The starting design is a 92-residue helical minibinder that sits against a helical stretch and a neighbouring strand of its target, an EthD domain-containing protein from the Terrabacteria group. Every structure and effect described here is computed, and none has been measured in a laboratory.

Target sequence: MGYQITALYNRPADTAAFDAHYDDVHAPLTLELPGLRTFSVSRPGPGADGAEPAFYLIAVLGFDDQATAEAGLTGPVGRRALADLETFAQAGVTILTGPSEELA

Starting binder sequence: SNLSPEEQKLETLKSINPEAGEKLYAIYLELKADTSKKTYKRLRKKLAKIMDKFTKSEQYKNDPKFRAALLRALMVVTQAFFAALAIAAANA

Predicted complex (target, then binder):
């Protein structure tokens, strides 16, 4: 059973500053996580009716199993990545963790 | 239990390793009570020391339940840091 960490970012007050830090600092730091197998970032667009999306940016981190994800996030790199969120995600972020299945 | 989902995860950690659980629980409660930048910075440093200690421990190496509980408690405390940041920003 794979394991997944999902970060759902609220819309920041300064989207240009958020994007710059995320792209230049946070994403490269996330890529250093030991055991990280997949990493996707989505910037949702408006819904079918033109409604604003609930989240500004969605990151999904995939690992082969729960133990690998636990070691990565609780270790030095993972702790730096979690701490780095405070430098650009002041508008808030929701972090979800759990088992995952690849269906495709 | 009457505990919030966050508090349940901290209590679970306390049941597996009382020192780790008490220390993370204390950080959680302090962040809810005081959103000042001074407290934020101090608790960030304290969290780093706690995690460094317990991720190097024999229990961490040998006990999958402890590893899982520690991660869940870390996530709870991390969200508390972001809640404190959001409150400080709204009050600025």
């Amino acid at each position: 059973m794979g394991y997944q960490i999902t970060a759902l970012y609220n819309r920041p007050a300064d989207t240009a500053a958020f994007d710059a830090h995320y792209d230049d600092v946070h994403a490269p730091l996330t890529l250093e996580l030991p055991g990280l197998r997949t990493f996707s970032v989505s910037r949702p667009g408006p819904g079918a009716d033109g409604a604003e999306p609930a989240f500004y940016l969605i990151a999904v981190l995939g690992f082969d199993d729960q133990a690998t994800a636990e070691a990565g996030l609780t270790g030095p790199v993972g702790r730096r990545a979690l701490a780095d969120l405070e430098t650009f995600a002041q508008a808030g972020v929701t972090i979800l963790t759990g088992p995952s299945e690849e269906l495709a | 239990s009457n505990l919030s989902p966050e508090e349940q995860k901290l209590e679970t950690l306390k049941s597996i390793n009382p020192e780790a659980g008490e220390k993370l629980y204390a950080i959680y409660l302090e962040l809810k009570a005081d959103t000042s930048k001074k407290t934020y910075k101090r608790l960030r440093k304290k969290l780093a020391k706690i995690m460094d200690k317990f991720t190097k421990s024999e229990q961490y190496k040998n006990d999958p339940k402890f590893r899982a509980a520690l991660l869940r408690a870390l996530m709870v405390v991390t969200q508390a840091f972001f809640a404190a940041l959001a409150i400080a920003a709204a009050n600025a």

From binder helix 3, Tyr40 and Arg44 reach target Glu86, Met51 and Asp52 meet target Arg79, and Thr55 rests on target Thr74. Binder Tyr60, in helix 4, hydrogen bonds to that same threonine. Helix 5 lays Leu71, Leu74, Met75, Thr78 and Phe82 across a surface that includes target Leu73, Leu82, Leu85 and Val93, while its Gln79 hydrogen bonds to the backbone of target Val93. This design is the initial lead, and each variant is built on and compared with the current lead.

Ala48→Tyr, in binder helix 3, is predicted to impair binding. The alanine only grazes target Arg79, and with tyrosine in its place the binder cannot be positioned reliably on the target. The ring may be difficult to accommodate, but there are no dependable contacts to confirm this. The starting design remains the lead.

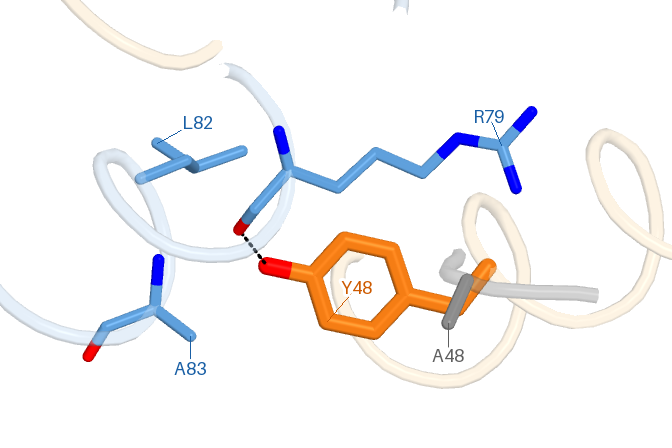
Binder Ala48→Tyr is shown with target Arg79, Leu82 and Ala83, with the old side chain in gray, the new one in orange and target residues in blue. Dashes in these pictures mark polar contacts in a single prediction; the text follows the consensus of the predictions, so the two can differ.

Ala48→Thr leaves predicted binding about the same. Like alanine, threonine makes only marginal contact with target Arg79, so its hydroxyl appears to add nothing useful. Elsewhere, binder Gln79 loses its hydrogen bond to the backbone of target Val93. The substitution is not kept.

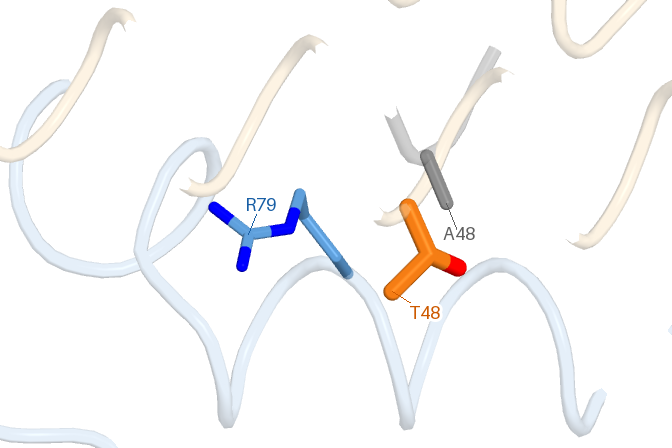
Binder Ala48→Thr is shown beside target Arg79.

Leu85→Ala, in binder helix 5, is predicted to improve binding. Leucine lies against target Glu86 and Gln90, whereas alanine touches only Glu86, and binder Phe82 gains contact with target Ala89. A branched hydrocarbon may be a poor match for these polar neighbours, and removing it may let the helix settle against the target loop. This variant becomes the current lead.

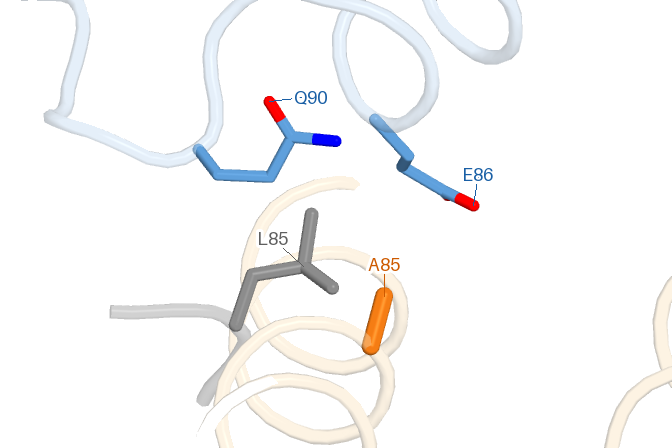
Binder Leu85→Ala is shown with target Glu86 and Gln90.

With Ala48→Asp, predicted binding improves greatly. A glancing contact with target Arg79 becomes a salt bridge, although binder Phe82 loses its contact with target Val93. The likely explanation is that aspartate places a negative charge within reach of the positive guanidinium group, which neither alanine nor threonine can do. Asp48 is carried forward alongside Ala85.

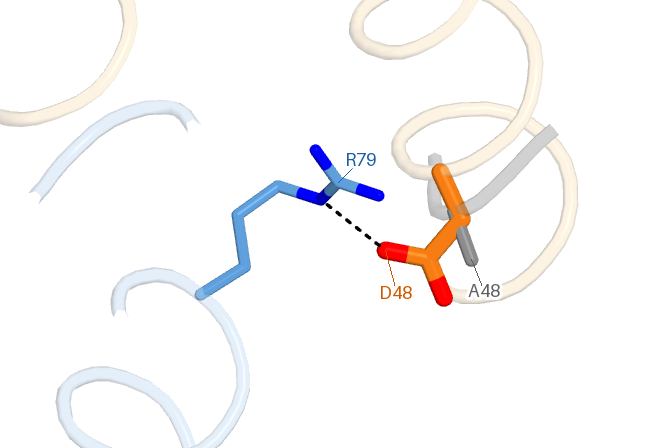
Binder Ala48→Asp is shown next to target Arg79.

Asp48→Tyr is predicted to impair binding severely. Tyrosine rests against target Arg79 but cannot preserve the salt bridge. New contacts appear elsewhere: binder Tyr60 and Gln79 hydrogen bond to the backbones of target Glu70 and Val93, respectively, and binder Phe82 touches target Gly92. That these fail to compensate suggests that charge matters more than bulk at position 48. The lead keeps aspartate.

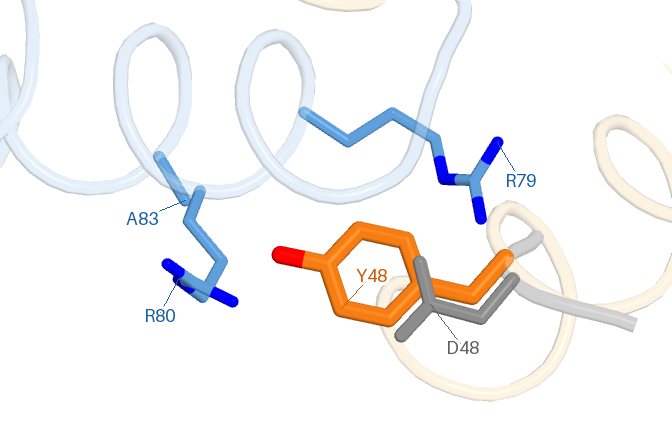
Binder Asp48→Tyr is shown among target Arg79, Arg80 and Ala83.

Phe81→Tyr, in binder helix 5, brings a large loss in predicted binding. Phenylalanine scarcely reaches target Glu86, while tyrosine lies against it. Binder Met75 loses target Ile95, and binder Phe82 leaves target Ala89 and Gln90 for Val93, whose backbone again bonds to binder Gln79. The added hydroxyl may crowd the glutamate and shift the helix's packing. Phe81 is retained.

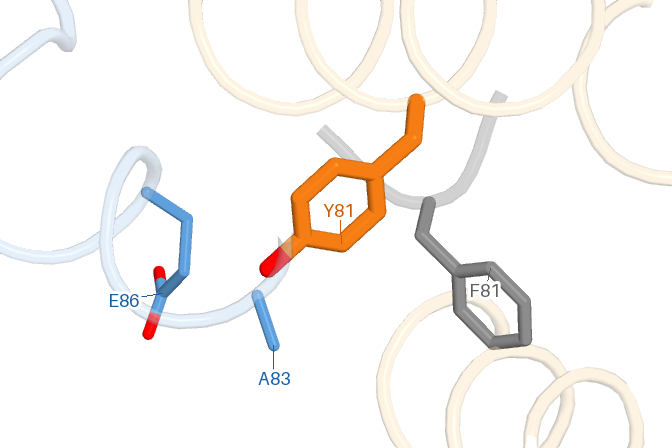
Binder Phe81→Tyr is shown near target Ala83 and Glu86.

In binder helix 3, Arg44→Ala is predicted to impair binding sharply. Arginine lies over target Ala83 and forms a salt bridge with target Glu86, whereas alanine makes no lasting contact. Binder Tyr40 also loses its hydrogen bond to that glutamate, although binder Tyr60 gains one to the backbone of target Glu70. Depriving the glutamate of polar partners probably accounts for the cost, and the lead is unchanged.

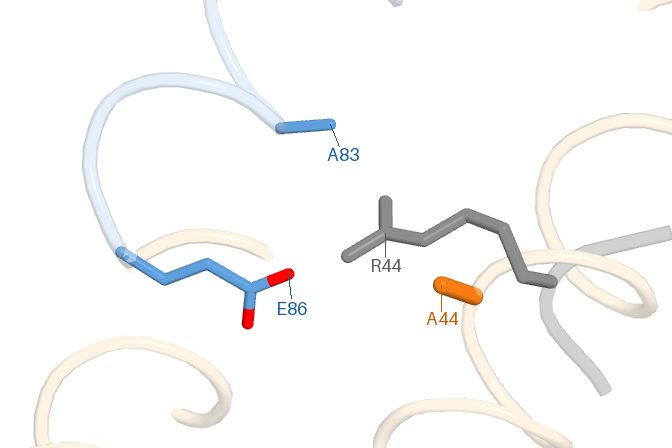
Binder Arg44→Ala is shown with target Ala83 and Glu86.

Together, Tyr40→Arg, Asp48→Gln and Met51→Thr are predicted to impair binding greatly. In the current lead, these helix 3 positions supply a hydrogen bond to target Glu86, the salt bridge to target Arg79, and packing against target Thr74 and Arg79, respectively. The variant has no trustworthy bound arrangement. Losing the charge at position 48 plausibly contributes, but the substitutions cannot be judged separately, and none is kept.

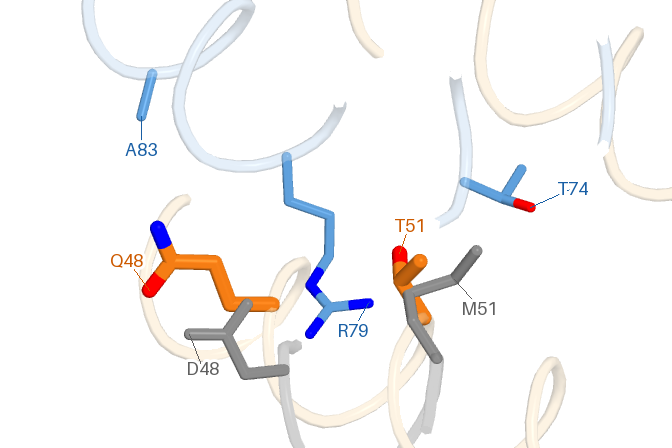
Binder Met51→Thr and Asp48→Gln are shown with target Thr74, Arg79 and Ala83.

Phe82→Ile, in binder helix 5, improves predicted binding. Isoleucine keeps the ring's contacts with target Leu85 and Glu86 but gives up those with target Ala89 and Gln90. Binder Gln79 regains its bond to the backbone of target Val93, and binder Phe81 and Ala86 settle against target Glu86 and Gln90, respectively. Binder Tyr40, however, loses its hydrogen bond and packing with target Glu86. The more compact side chain may let helix 5 seat better overall. Ile82 joins the lead.

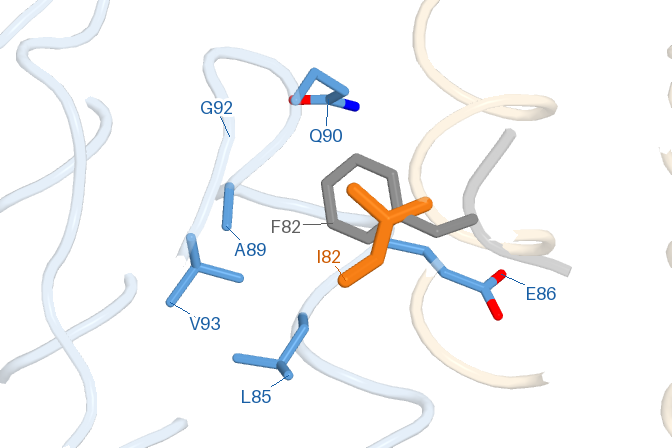
Binder Phe82→Ile is shown with target Leu85, Glu86, Ala89, Gln90, Gly92 and Val93.

Tyr60→Phe, in binder helix 4, has little effect on predicted binding. Removing the hydroxyl eliminates hydrogen bonds to target Thr74 and the backbone of target Glu70. The ring instead touches target Ala71, and binder Arg67 comes against target Glu70. Either the bonds contribute little or the new packing offsets their loss. The lead retains tyrosine.

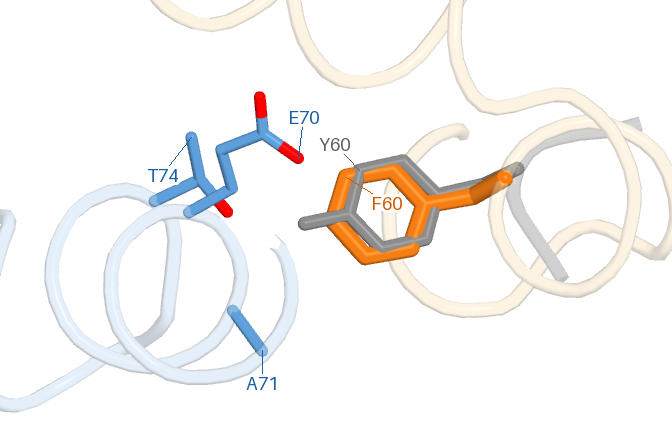
Binder Tyr60→Phe is shown beside target Glu70, Ala71 and Thr74.

The combination of Met51→Lys, Tyr60→His and Gln79→Met is predicted to impair binding severely. In the lead, binder Met51 lies against target Thr74 and Arg79, while binder Tyr60 and Gln79 supply hydrogen bonds. No reliable complex emerges for the variant. A lysine near target Arg79 could be repelled, but neither that substitution nor the others can be singled out. The variant is set aside.

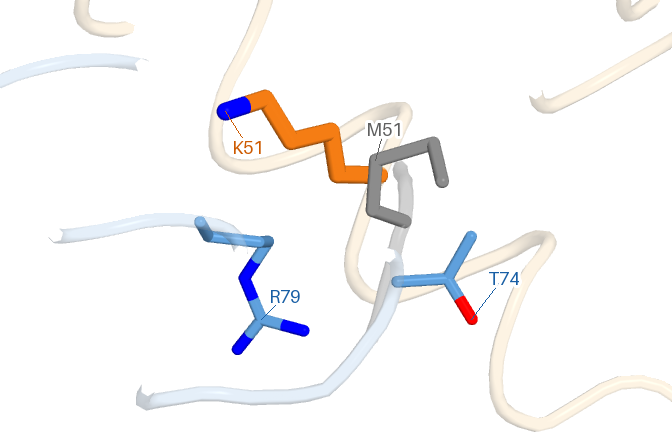
Binder Met51→Lys is shown with target Thr74 and Arg79.

Phe81→Met is essentially neutral for predicted binding. Methionine rests against target Glu86, just as phenylalanine does in the current lead. An aromatic ring therefore seems unnecessary here, and a flexible nonpolar side chain can serve equally well. Phe81 stays.

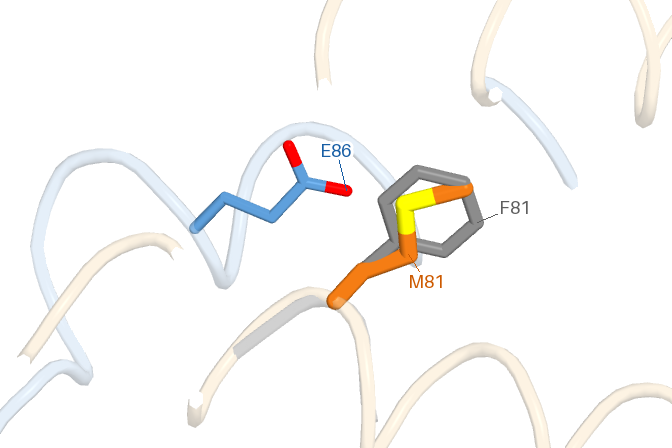
Binder Phe81→Met is shown next to target Glu86.

With Arg44→His, predicted binding holds steady. Histidine maintains contact with target Ala83 and replaces the salt bridge to target Glu86 with a hydrogen bond and packing. Set beside the alanine variant, this suggests that position 44 needs to reach the glutamate with a polar group but need not form a salt bridge. The lead keeps arginine.

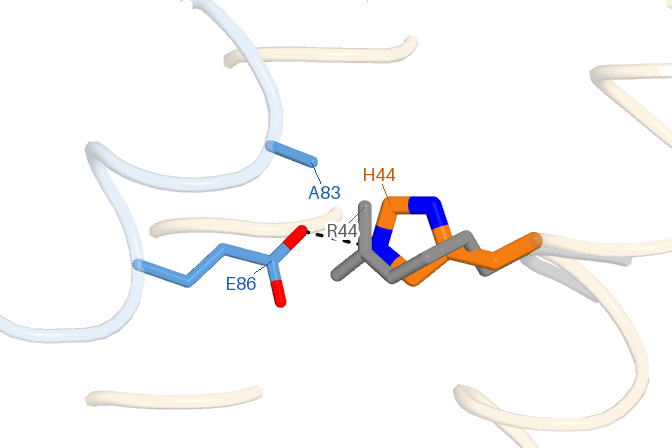
Binder Arg44→His is shown with target Ala83 and Glu86.

Together, Tyr40→Arg, Met75→Ile and Ala89→Leu are predicted to improve binding. Binder Tyr40 now only brushes target Glu86, whereas arginine forms a salt bridge with it. In helix 5, Ile75 keeps methionine's contact with target Ile95 but not with target Leu82, and Leu89 reaches target Gln90 where alanine had no stable partner. Both the charge pairing and the extended packing could help, although no variant separates them. All three are carried forward. Arg40 also appeared in an unfavorable combination earlier, a reminder that a grouped result says little about any one member.

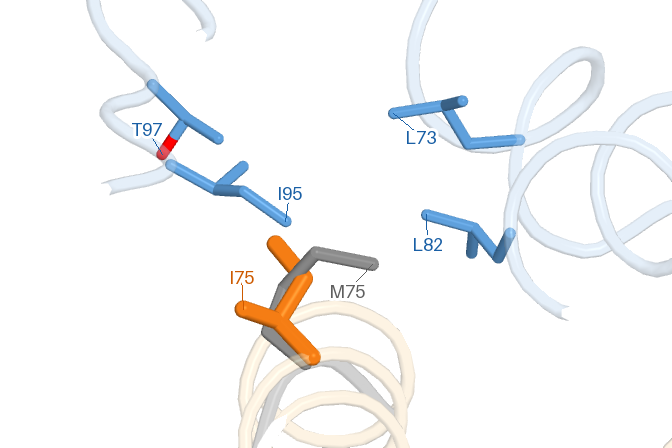
Binder Met75→Ile is shown among target Leu73, Leu82, Ile95 and Thr97.

Ala85→Lys makes no appreciable difference to predicted binding. Alanine only skims target Glu86 and Gln90, while lysine lies along Glu86 and hydrogen bonds to its backbone. The backbone of binder Ala68 gains a bond to target Glu70, and binder Ile82 loses contact with target Glu86. Because a long side chain is tolerated, leucine's earlier disadvantage may reflect its shape, chemistry or surroundings more than its size. Ala85 remains.

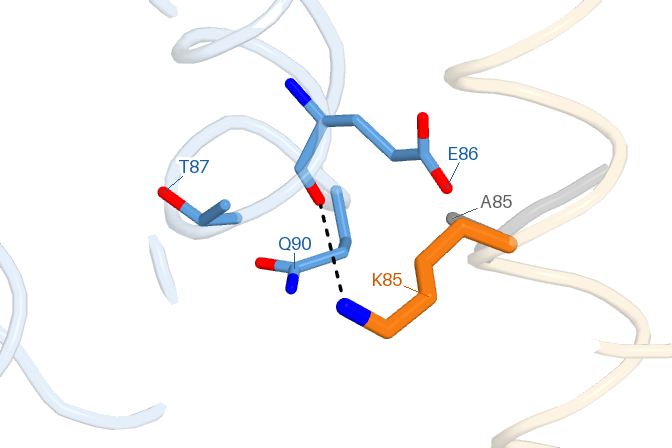
Binder Ala85→Lys is shown with target Glu86, Thr87 and Gln90.

Thr78→Ile, in binder helix 5, is predicted to leave binding much as it is. Both side chains are β-branched and both sit against target Leu82, so the extra hydrophobic surface apparently adds little to a contact that threonine already makes. The substitution is not adopted.

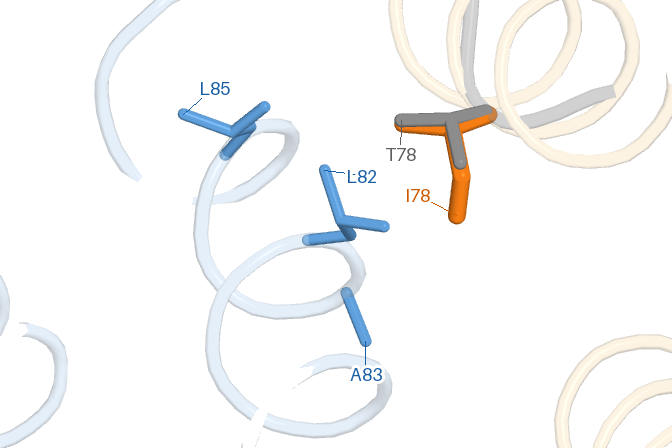
Binder Thr78→Ile is shown near target Leu82, Ala83 and Leu85.

Arg44→His, now made in a lead containing Arg40, again leaves predicted binding about level. Histidine touches target Ala83 and Glu86 and exchanges the salt bridge for a hydrogen bond, while binder Ala85 gains packing against that glutamate. The tolerance for histidine thus holds with either tyrosine or arginine at binder position 40. Arg44 is retained.

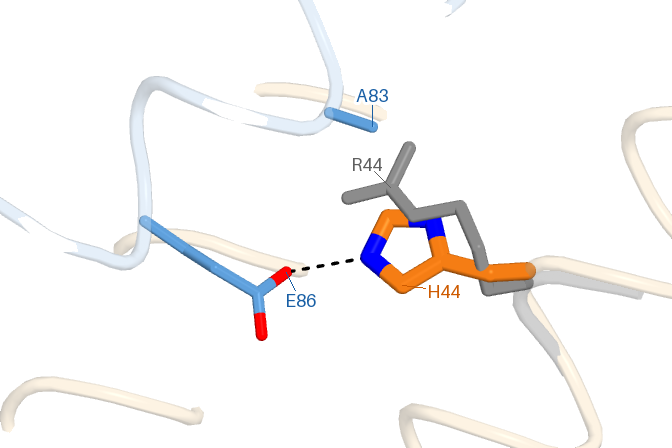
Binder Arg44→His is shown beside target Ala83 and Glu86.

The best design overall carries Tyr40→Arg, Ala48→Asp, Met75→Ile, Phe82→Ile, Leu85→Ala and Ala89→Leu. It is predicted to bind far better than the starting design, and its interface is modelled with confidence.

Final binder sequence: SNLSPEEQKLETLKSINPEAGEKLYAIYLELKADTSKKTRKRLRKKLDKIMDKFTKSEQYKNDPKFRAALLRALIVVTQAFIAAAAIALANA

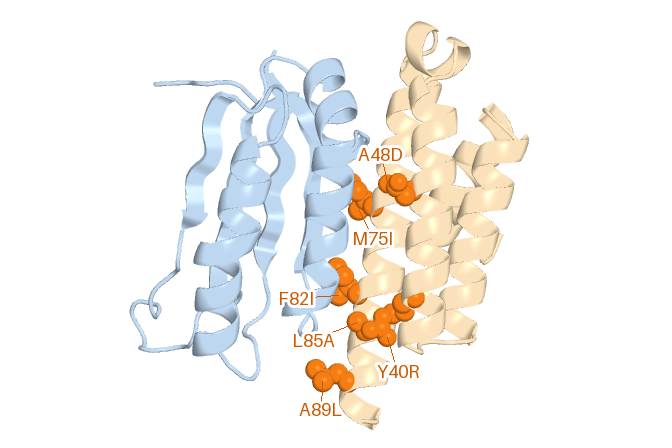
The whole final complex is shown with the target in pale blue, the binder in pale orange and the side chains that differ from the start as orange spheres.

For this target, the predictions favor a binder whose helix 3 complements the opposite charges of target Arg79 and Glu86. The clearest preferences are for aspartate at binder position 48, facing the arginine, and for arginine or histidine at position 44, facing the glutamate. Binder Arg40 also pairs with the glutamate, although its support, like that for Ile75 and Leu89, comes only from a combined variant.

Beside these polar anchors, the favored design uses Met51, Leu71, Leu74, Ile75 and Ile82 to cover target Leu73, Thr74, Leu82, Leu85 and Ile95. Isoleucine is preferred to phenylalanine at binder position 82. There is latitude at binder positions 60 (tyrosine or phenylalanine), 78 (threonine or isoleucine), 81 (phenylalanine or methionine) and 85 (alanine or lysine). The predictions argue against tyrosine at binder position 48 or 81, alanine at 44 and leucine at 85. They also disfavor both combinations that replace binder Met51 with a polar residue, though that position's own share of the loss is unresolved.